The target was restriction endonuclease subunit S from Mycoplasma bradburyae.

Target sequence: MTKKNKYSKISDFASIKNGKNNVSDSLSQGKYPFFDRSKNIKYSNEYLFDTKAIIIPGEGSEFFPRYFEGKFDLHQRCYAIYDIKDIDPKYLYYYILVNKSLLRKRAGGSTVSSLRMGDIANFPLLLPDLKKTKFNFKYLI

Starting minibinder sequence: DDEKVELTDSEYLIVAIVAKALMIEGERVQKQFPDYVVKLPKRVYRDKNGDLHIVTEIKLVPRRKKQ

Predicted structure:
């Protein structure tokens, strides 16, 4: 018999941090991707993270997540969800992608929607039993 | 594989989330590659240890010529 007091949210399974750099620090070419709020990939010769991460723009209309593994730099108004434990990172990525409209509803601001760290950290996480489930992704061109 | 797989309620939910995510990513990729048709094959099978595998793909197929 289990008492219902368990809350599942993204921060229960992952760390969340914003970046430190501005677009003016980015390059048209470089060693590492620089993720900002735009759709276009920019570059940097420095990196802030070397990890598996789900990257979410902190301002805009869609909050479309990206999945990346490796070394990357990150805009101060973008968030990385990383050090994901106890759940498959690809499940979490798919879950956020499917629910981005609900994430948008939590966003603040009057003219341009923006996300605070808490809007991501406290976002509800639906936890099916993942123990016996494996995810394989093929990207074939 | 084409094998029919019995799913628990939890596994059904997982497969549904993956299927919807794949469609959303496919739409994004389709906009990026308008000269292609984006195919989104998904395979679900259970291995001999009882683990469920969800294998997803994004494939680009050239469009059929109109004339």
């Amino acid at each position: 018999m289990t008492k219902k007091n368990k809350y599942s949210k993204i921060s229960d399974f992952a760390s969340i941090k914003n970046g430190k750099n501005n677009v003016s620090d980015s390059l048209s070419q470089g060693k590492y991707p620089f993720f900002d709020r735009s759709k276009n990939i920019k570059y940097s010769n420095e990196y802030l993270f070397d990890t598996k991460a789900i990257i979410i723009p902190g301002e805009g209309s869609e909050f479309f997540p990206r999945y990346f593994e490796g070394k990357f730099d990150l805009h101060q108004r973008c968030y990385a969800i990383y050090d994901i434990k106890d759940i498959d990172p690809k499940y979490l990525y798919y879950y956020i992608l499917v629910n981005k409209s609900l994430l948008r509803k939590r966003a603040g601001g009057s003219t341009v929607s923006s996300l605070r760290m808490g809007d991501i950290a406290n976002f509800p996480l639906l936890l099916p039993d993942l123990k016996k489930t494996k995810f394989n992704f093929k990207y074939l061109i | 594989d084409d094998e029919k797989v019995e799913l628990t309620d939890s596994e059904y939910l997982i497969v549904a989330i993956v299927a919807k995510a794949l469609m959303i990513e496919g739409e994004r990729v389709q906009k990026q590659f308008p000269d292609y048709v984006v195919k989104l094959p998904k395979r679900v099978y259970r291995d001999k240890n009882g683990d469920l595998h969800i294998v997803t793909e994004i494939k680009l197929v050239p469009r059929r010529k109109k004339q």

However plausible they seem, all structures and binding effects described here were computed, not measured.

K20M+L52Y was a much poorer predicted binder than the starting design, which remained the parent, the best design so far. The binder's K20, in helix 1, had touched target V98, while its L52, in strand 3, had formed backbone hydrogen bonds with target K132 and K134. The variant could not be placed reliably, and neither mutation could be blamed alone.

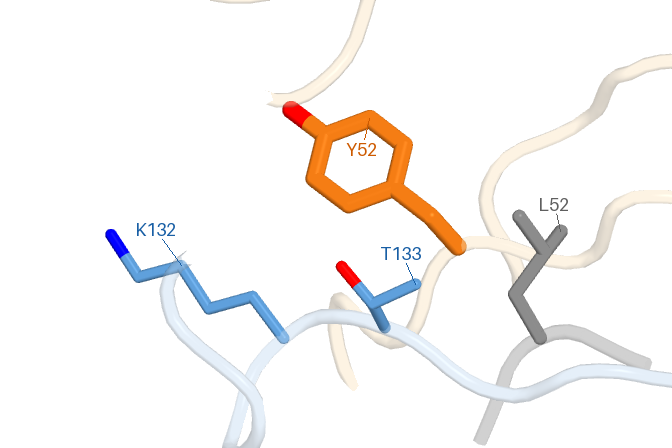
L52Y is shown near target K132 and T133, with the old side chain gray, the new one orange and target residues blue. The close-ups each come from a single predicted structure, whose polar contacts are dashed; the text follows the consensus of the predictions, so the two can differ.

With A21F+D51E+L52M, predicted affinity decreased sharply, and no dependable complex emerged. In the parent, helix residue A21 lay against target Y94 and L97, and strand residue D51 formed a salt bridge with target K134. Phenylalanine may have been too bulky for alanine's space, although the strand mutations could also have contributed.

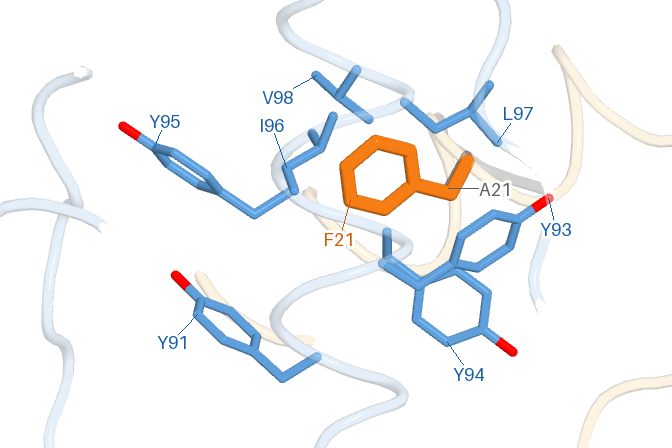
A21F is overlaid on the parent's pose, beside target Y94, L97 and V98.

S10N left predicted affinity essentially unchanged and was not kept. Like serine, asparagine at this helix position hydrogen-bonded to the backbone of target D129. It also rested against that residue, without evident benefit.

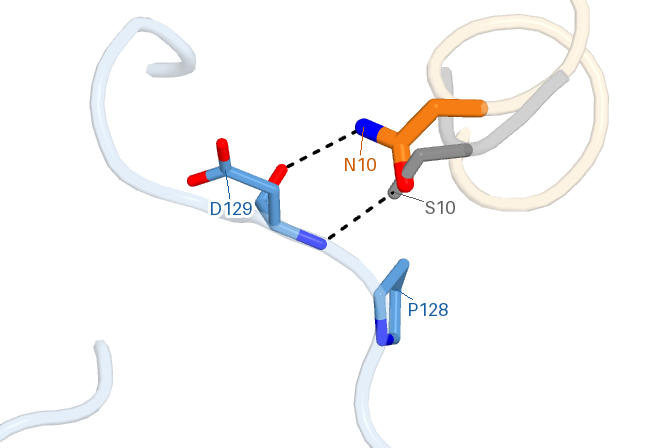
S10N is shown with target P128 and D129.

D51Y+T56A was a better predicted binder and became the parent. On strand 3, Y51 gave up the salt bridge but stayed against target K132 and K134, whose long hydrocarbon stems can suit an aromatic ring. A56 lost threonine's hydrogen bond to target Y94, kept its backbone bonds to target N136 and K138, and gained contact with target F137. On the binder's helix, I17 reached target V98, and V18 shifted from target Y94 and F135 to Y91 and F137. Improved nonpolar packing may have outweighed the lost polar contacts, but neither mutation was tested alone.

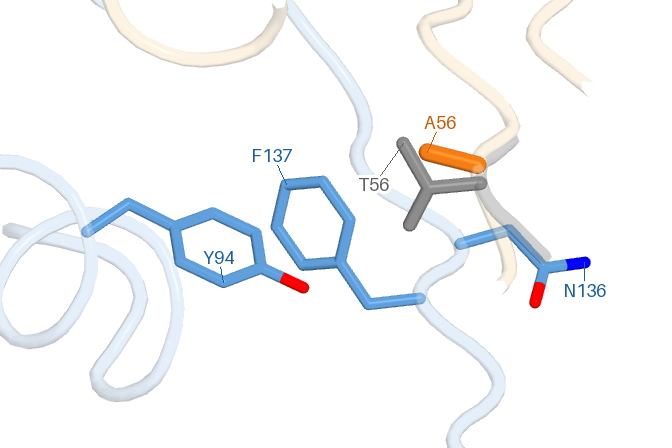
T56A appears among target Y94, N136 and F137.

I17R decreased predicted affinity. The helix's isoleucine had nestled among target Y91, Y94, Y95 and V98, whereas arginine retained only V98 and the binder sat differently. This largely aromatic patch probably accommodated a compact hydrophobic side chain more readily than a long, charged one.

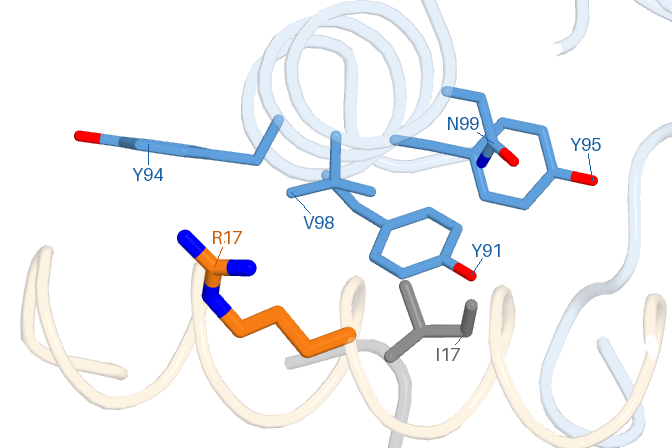
I17R is shown with target Y91, Y94, Y95 and V98.

H53E+I54W made a far poorer predicted binder. On the strand, E53 traded histidine's contact with target K134 for a hydrogen bond to target N136. W54 preserved the backbone pairing but lost isoleucine's packing against target T133 and F135, and the binder's V18 and N49 lost contacts too. Tryptophan may have fitted badly, suggesting that backbone bonds alone were not enough here.

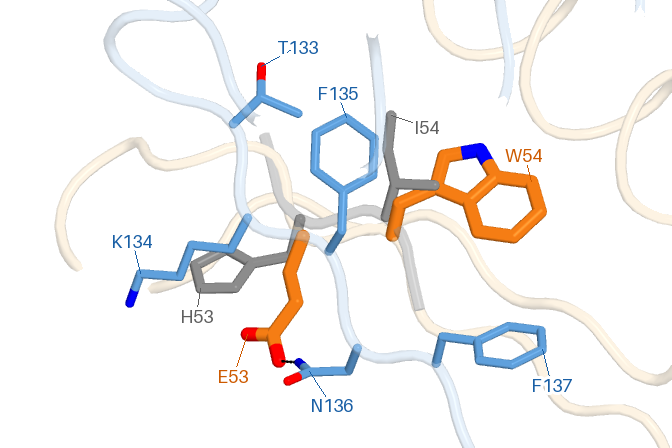
H53E+I54W is drawn alongside target residues T133 through F137.

For S10K+R28N, predicted affinity decreased greatly, and the binder's position became uncertain. In the parent's helix, S10 had touched target P128, while R28 had lain against target F64 and hydrogen-bonded to target Y93. Asparagine was perhaps too short to do the same, though its effect could not be separated from the lysine's.

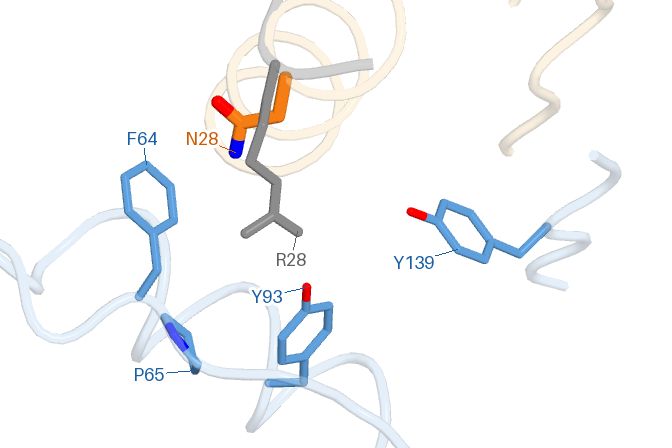
R28N is overlaid on the parent's pose, near target F64, P65, Y93 and Y139.

N49G+V55I was about as good a predicted binder as the parent, which stayed in place. The loop's hydrogen bond to target K132 came from its backbone and survived the change to glycine. On the strand, I55 met target N136 just as valine had. New backbone pairing between binder L60 and target L140 brought no clear net gain.

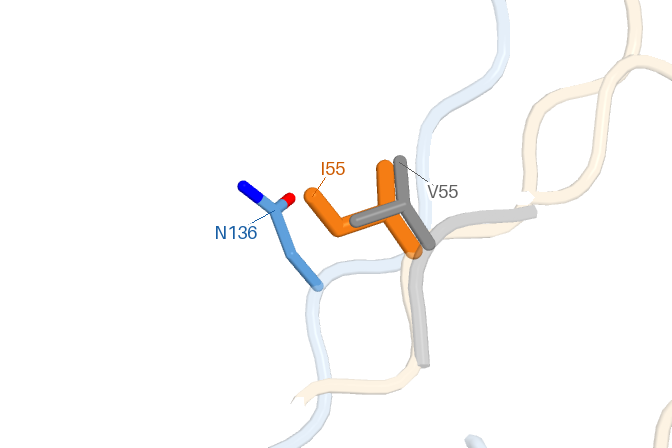
V55I is shown next to target N136.

I17T+A21I+Y51F produced a large decrease in predicted affinity, leaving no trustworthy model of the complex. Threonine offered less nonpolar surface to the target tyrosines around binder position 17, and isoleucine added bulk where A21 had met target Y94. Either seemed more disruptive than removing a hydroxyl from the binder's Y51, but that remained an inference.

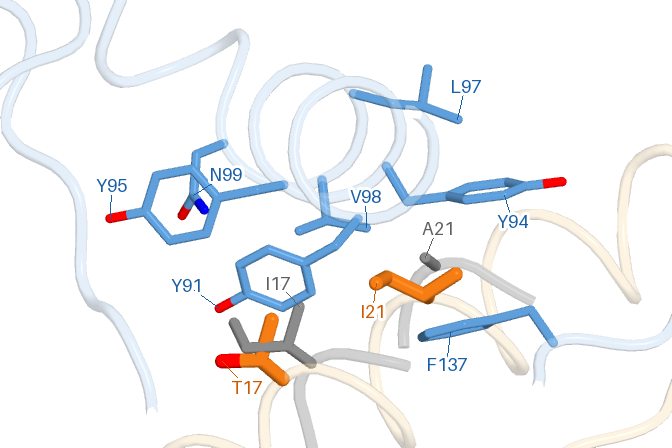
I17T+A21I appears with target Y91, Y94, Y95 and neighboring residues.

I24T+G50P+V55A was a much poorer predicted binder, with no well-defined placement. The parent's I24 had contacted target L97 and V98, its G50 had grazed target K132, and its V55 had leaned on target N136. Smaller side chains may have weakened packing, while proline, which is rigid and lacks an amide hydrogen, may have distorted the start of strand 3.

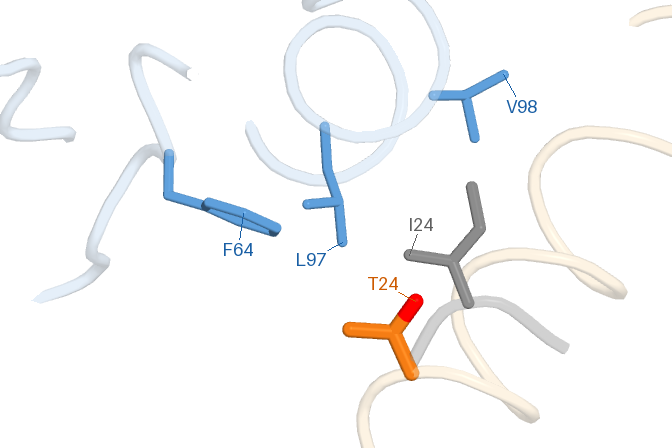
I24T is shown with target F64, L97 and V98.

After A56I+E57Q, predicted affinity decreased steeply. The binder adopted another orientation in which neither strand residue held a lasting contact. Previously, A56 had paired with the target backbone and touched F137, and E57 had lain along target K138. Since alanine had replaced threonine in an improved variant, position 56 may have had little room for branching, though neither variant isolated it.

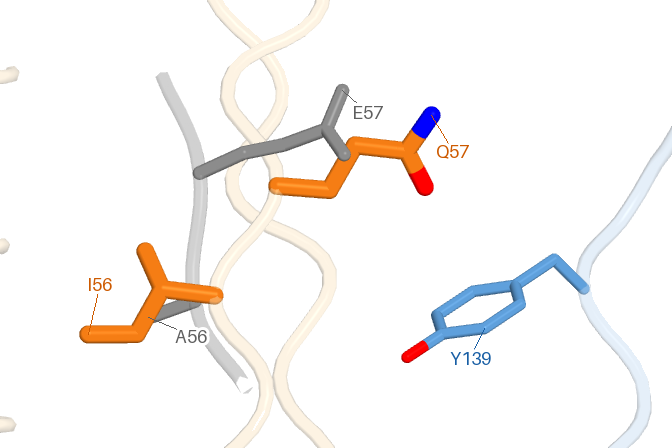
A56I+E57Q is shown near target Y139, with the parent overlaid on the new pose.

I58F gave a poorer predicted binder. Phenylalanine maintained the strand's backbone bonds to target K138 and L140 and its contact with target Y139, so the local contacts did not explain the decrease. Farther away, binder I24 lost touch with target V98.

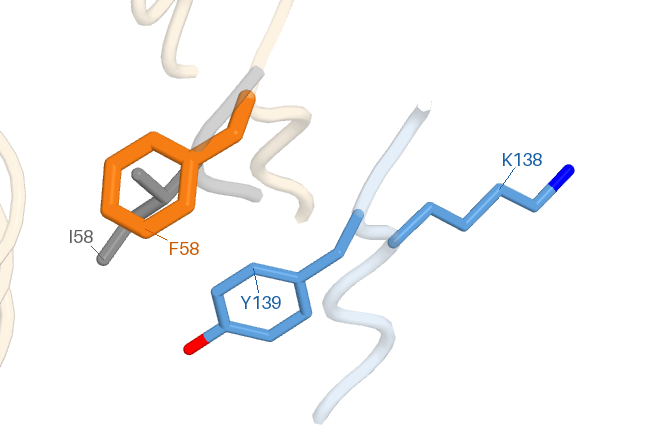
I58F appears beside target K138 and Y139.

I24M+L52V+E57Y decreased predicted affinity substantially. It altered the helix's contact with target L97 and V98, a strand residue paired with target K132 and K134, and the side chain beside target K138. Without a reliable bound structure, the cause stayed unresolved.

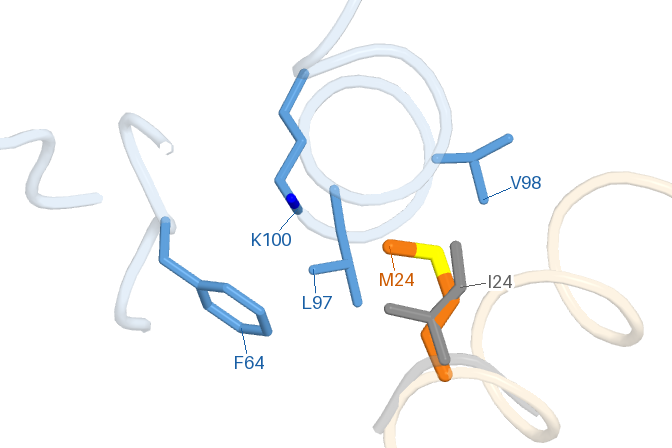
I24M is drawn with target F64, L97, V98 and K100.

I17L+R28A was a poorer predicted binder. Leucine kept contact with target Y91, Y95 and V98 but not Y94, while alanine still touched target F64 but could not hydrogen-bond to Y93. The binder's I14 and V18 also parted from target Y91, although V18 gained target F135. Both isoleucine's shape and arginine's polar tip may have mattered.

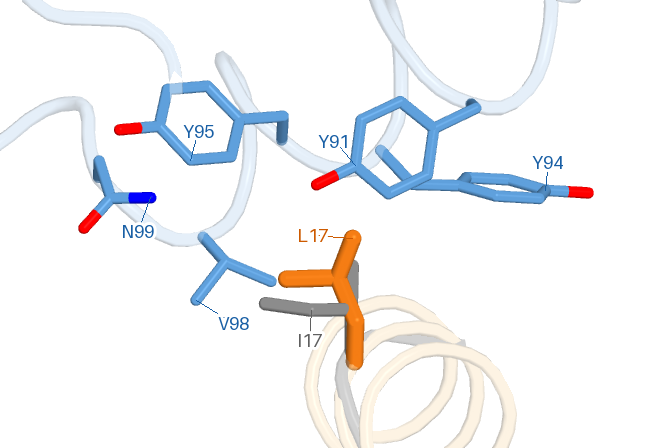
I17L is shown among target Y91, Y94, Y95 and V98.

With D9E+S10D+A21G, predicted affinity increased, and all three helix mutations were carried forward. E9 formed a salt bridge with target K4, where the shorter aspartate had made no persistent contact. D10 kept serine's contact with target P128 and added packing and a hydrogen bond to the backbone of target D129, despite their like charges. G21 only brushed target Y94, L97 and V98, whereas alanine had rested on Y94. The new polar contacts or the reduced bulk could have helped, but their shares were unknown.

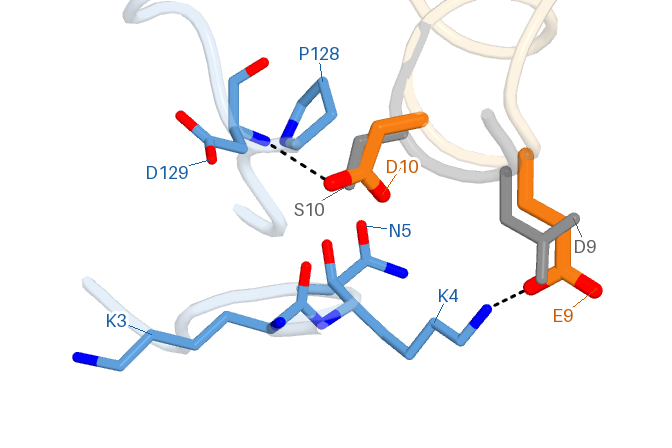
D9E+S10D appears with target K4, P128, D129 and nearby residues.

Q32E yielded a better predicted binder than this new parent and was kept. Glutamine at this helix position had made no stable contact, but the similarly sized glutamate formed a salt bridge with target R66, suggesting a benefit from complementary charge. The binder's E25 also gained a salt bridge with target K90 and moved its hydrogen bond from target Y93 to Y94, while the bridge between binder E9 and target K4 disappeared.

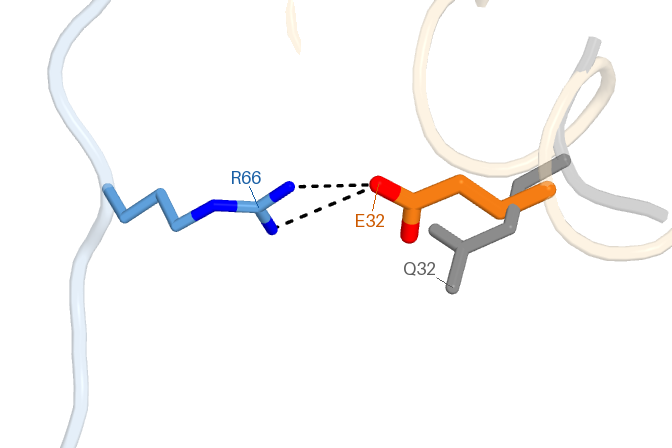
Q32E is shown with target R66.

The best design overall carried D9E+S10D+A21G+Q32E+D51Y+T56A. It was a far better predicted binder than the starting design, with a confidently modelled interface.

Final sequence: DDEKVELTEDEYLIVAIVAKGLMIEGERVQKEFPDYVVKLPKRVYRDKNGYLHIVAEIKLVPRRKKQ

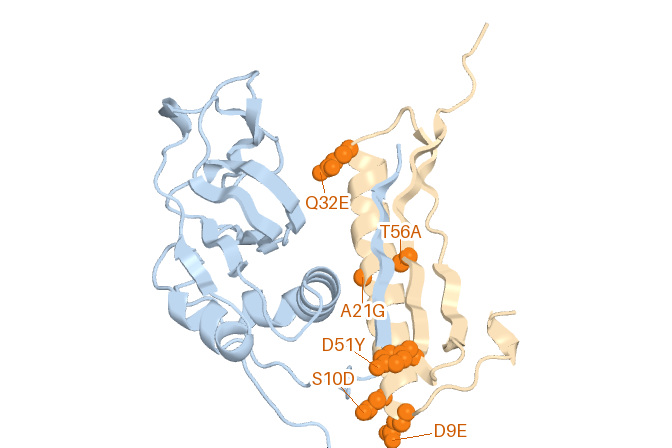
The whole final complex is shown with the target pale blue, the binder pale orange and side chains that differ from the start as orange spheres.

Taken together, the predictions favored a binder that held this target with both a strand and a helix. Binder positions 52, 54, 56, 58 and 60 paired through their backbones with the target stretch from K132 to L140. The preferred strand had isoleucine at 54 and 58, with a small alanine at 56 and a tyrosine at 51 beside the target's lysines. On the helix, the branched hydrophobic residues I14, I17, V18 and I24 covered a target surface that included Y91, Y94, L97, V98 and F135, while position 21 stayed as small as alanine or glycine.

Around that core, the predictions favored glutamate at binder position 32 opposite target R66, the only gain traced to a single mutation. The best design also had E25 near target K90, a long R28 reaching target F64 and Y93, and D10 hydrogen-bonded to the backbone of target D129. The predictions disfavored arginine at binder position 17 and phenylalanine at 58. Less certainly, because the mutations came in combinations, they argued against added bulk at 21, 54 and 56, shortening R28, replacing I24, and proline at the start of the pairing strand.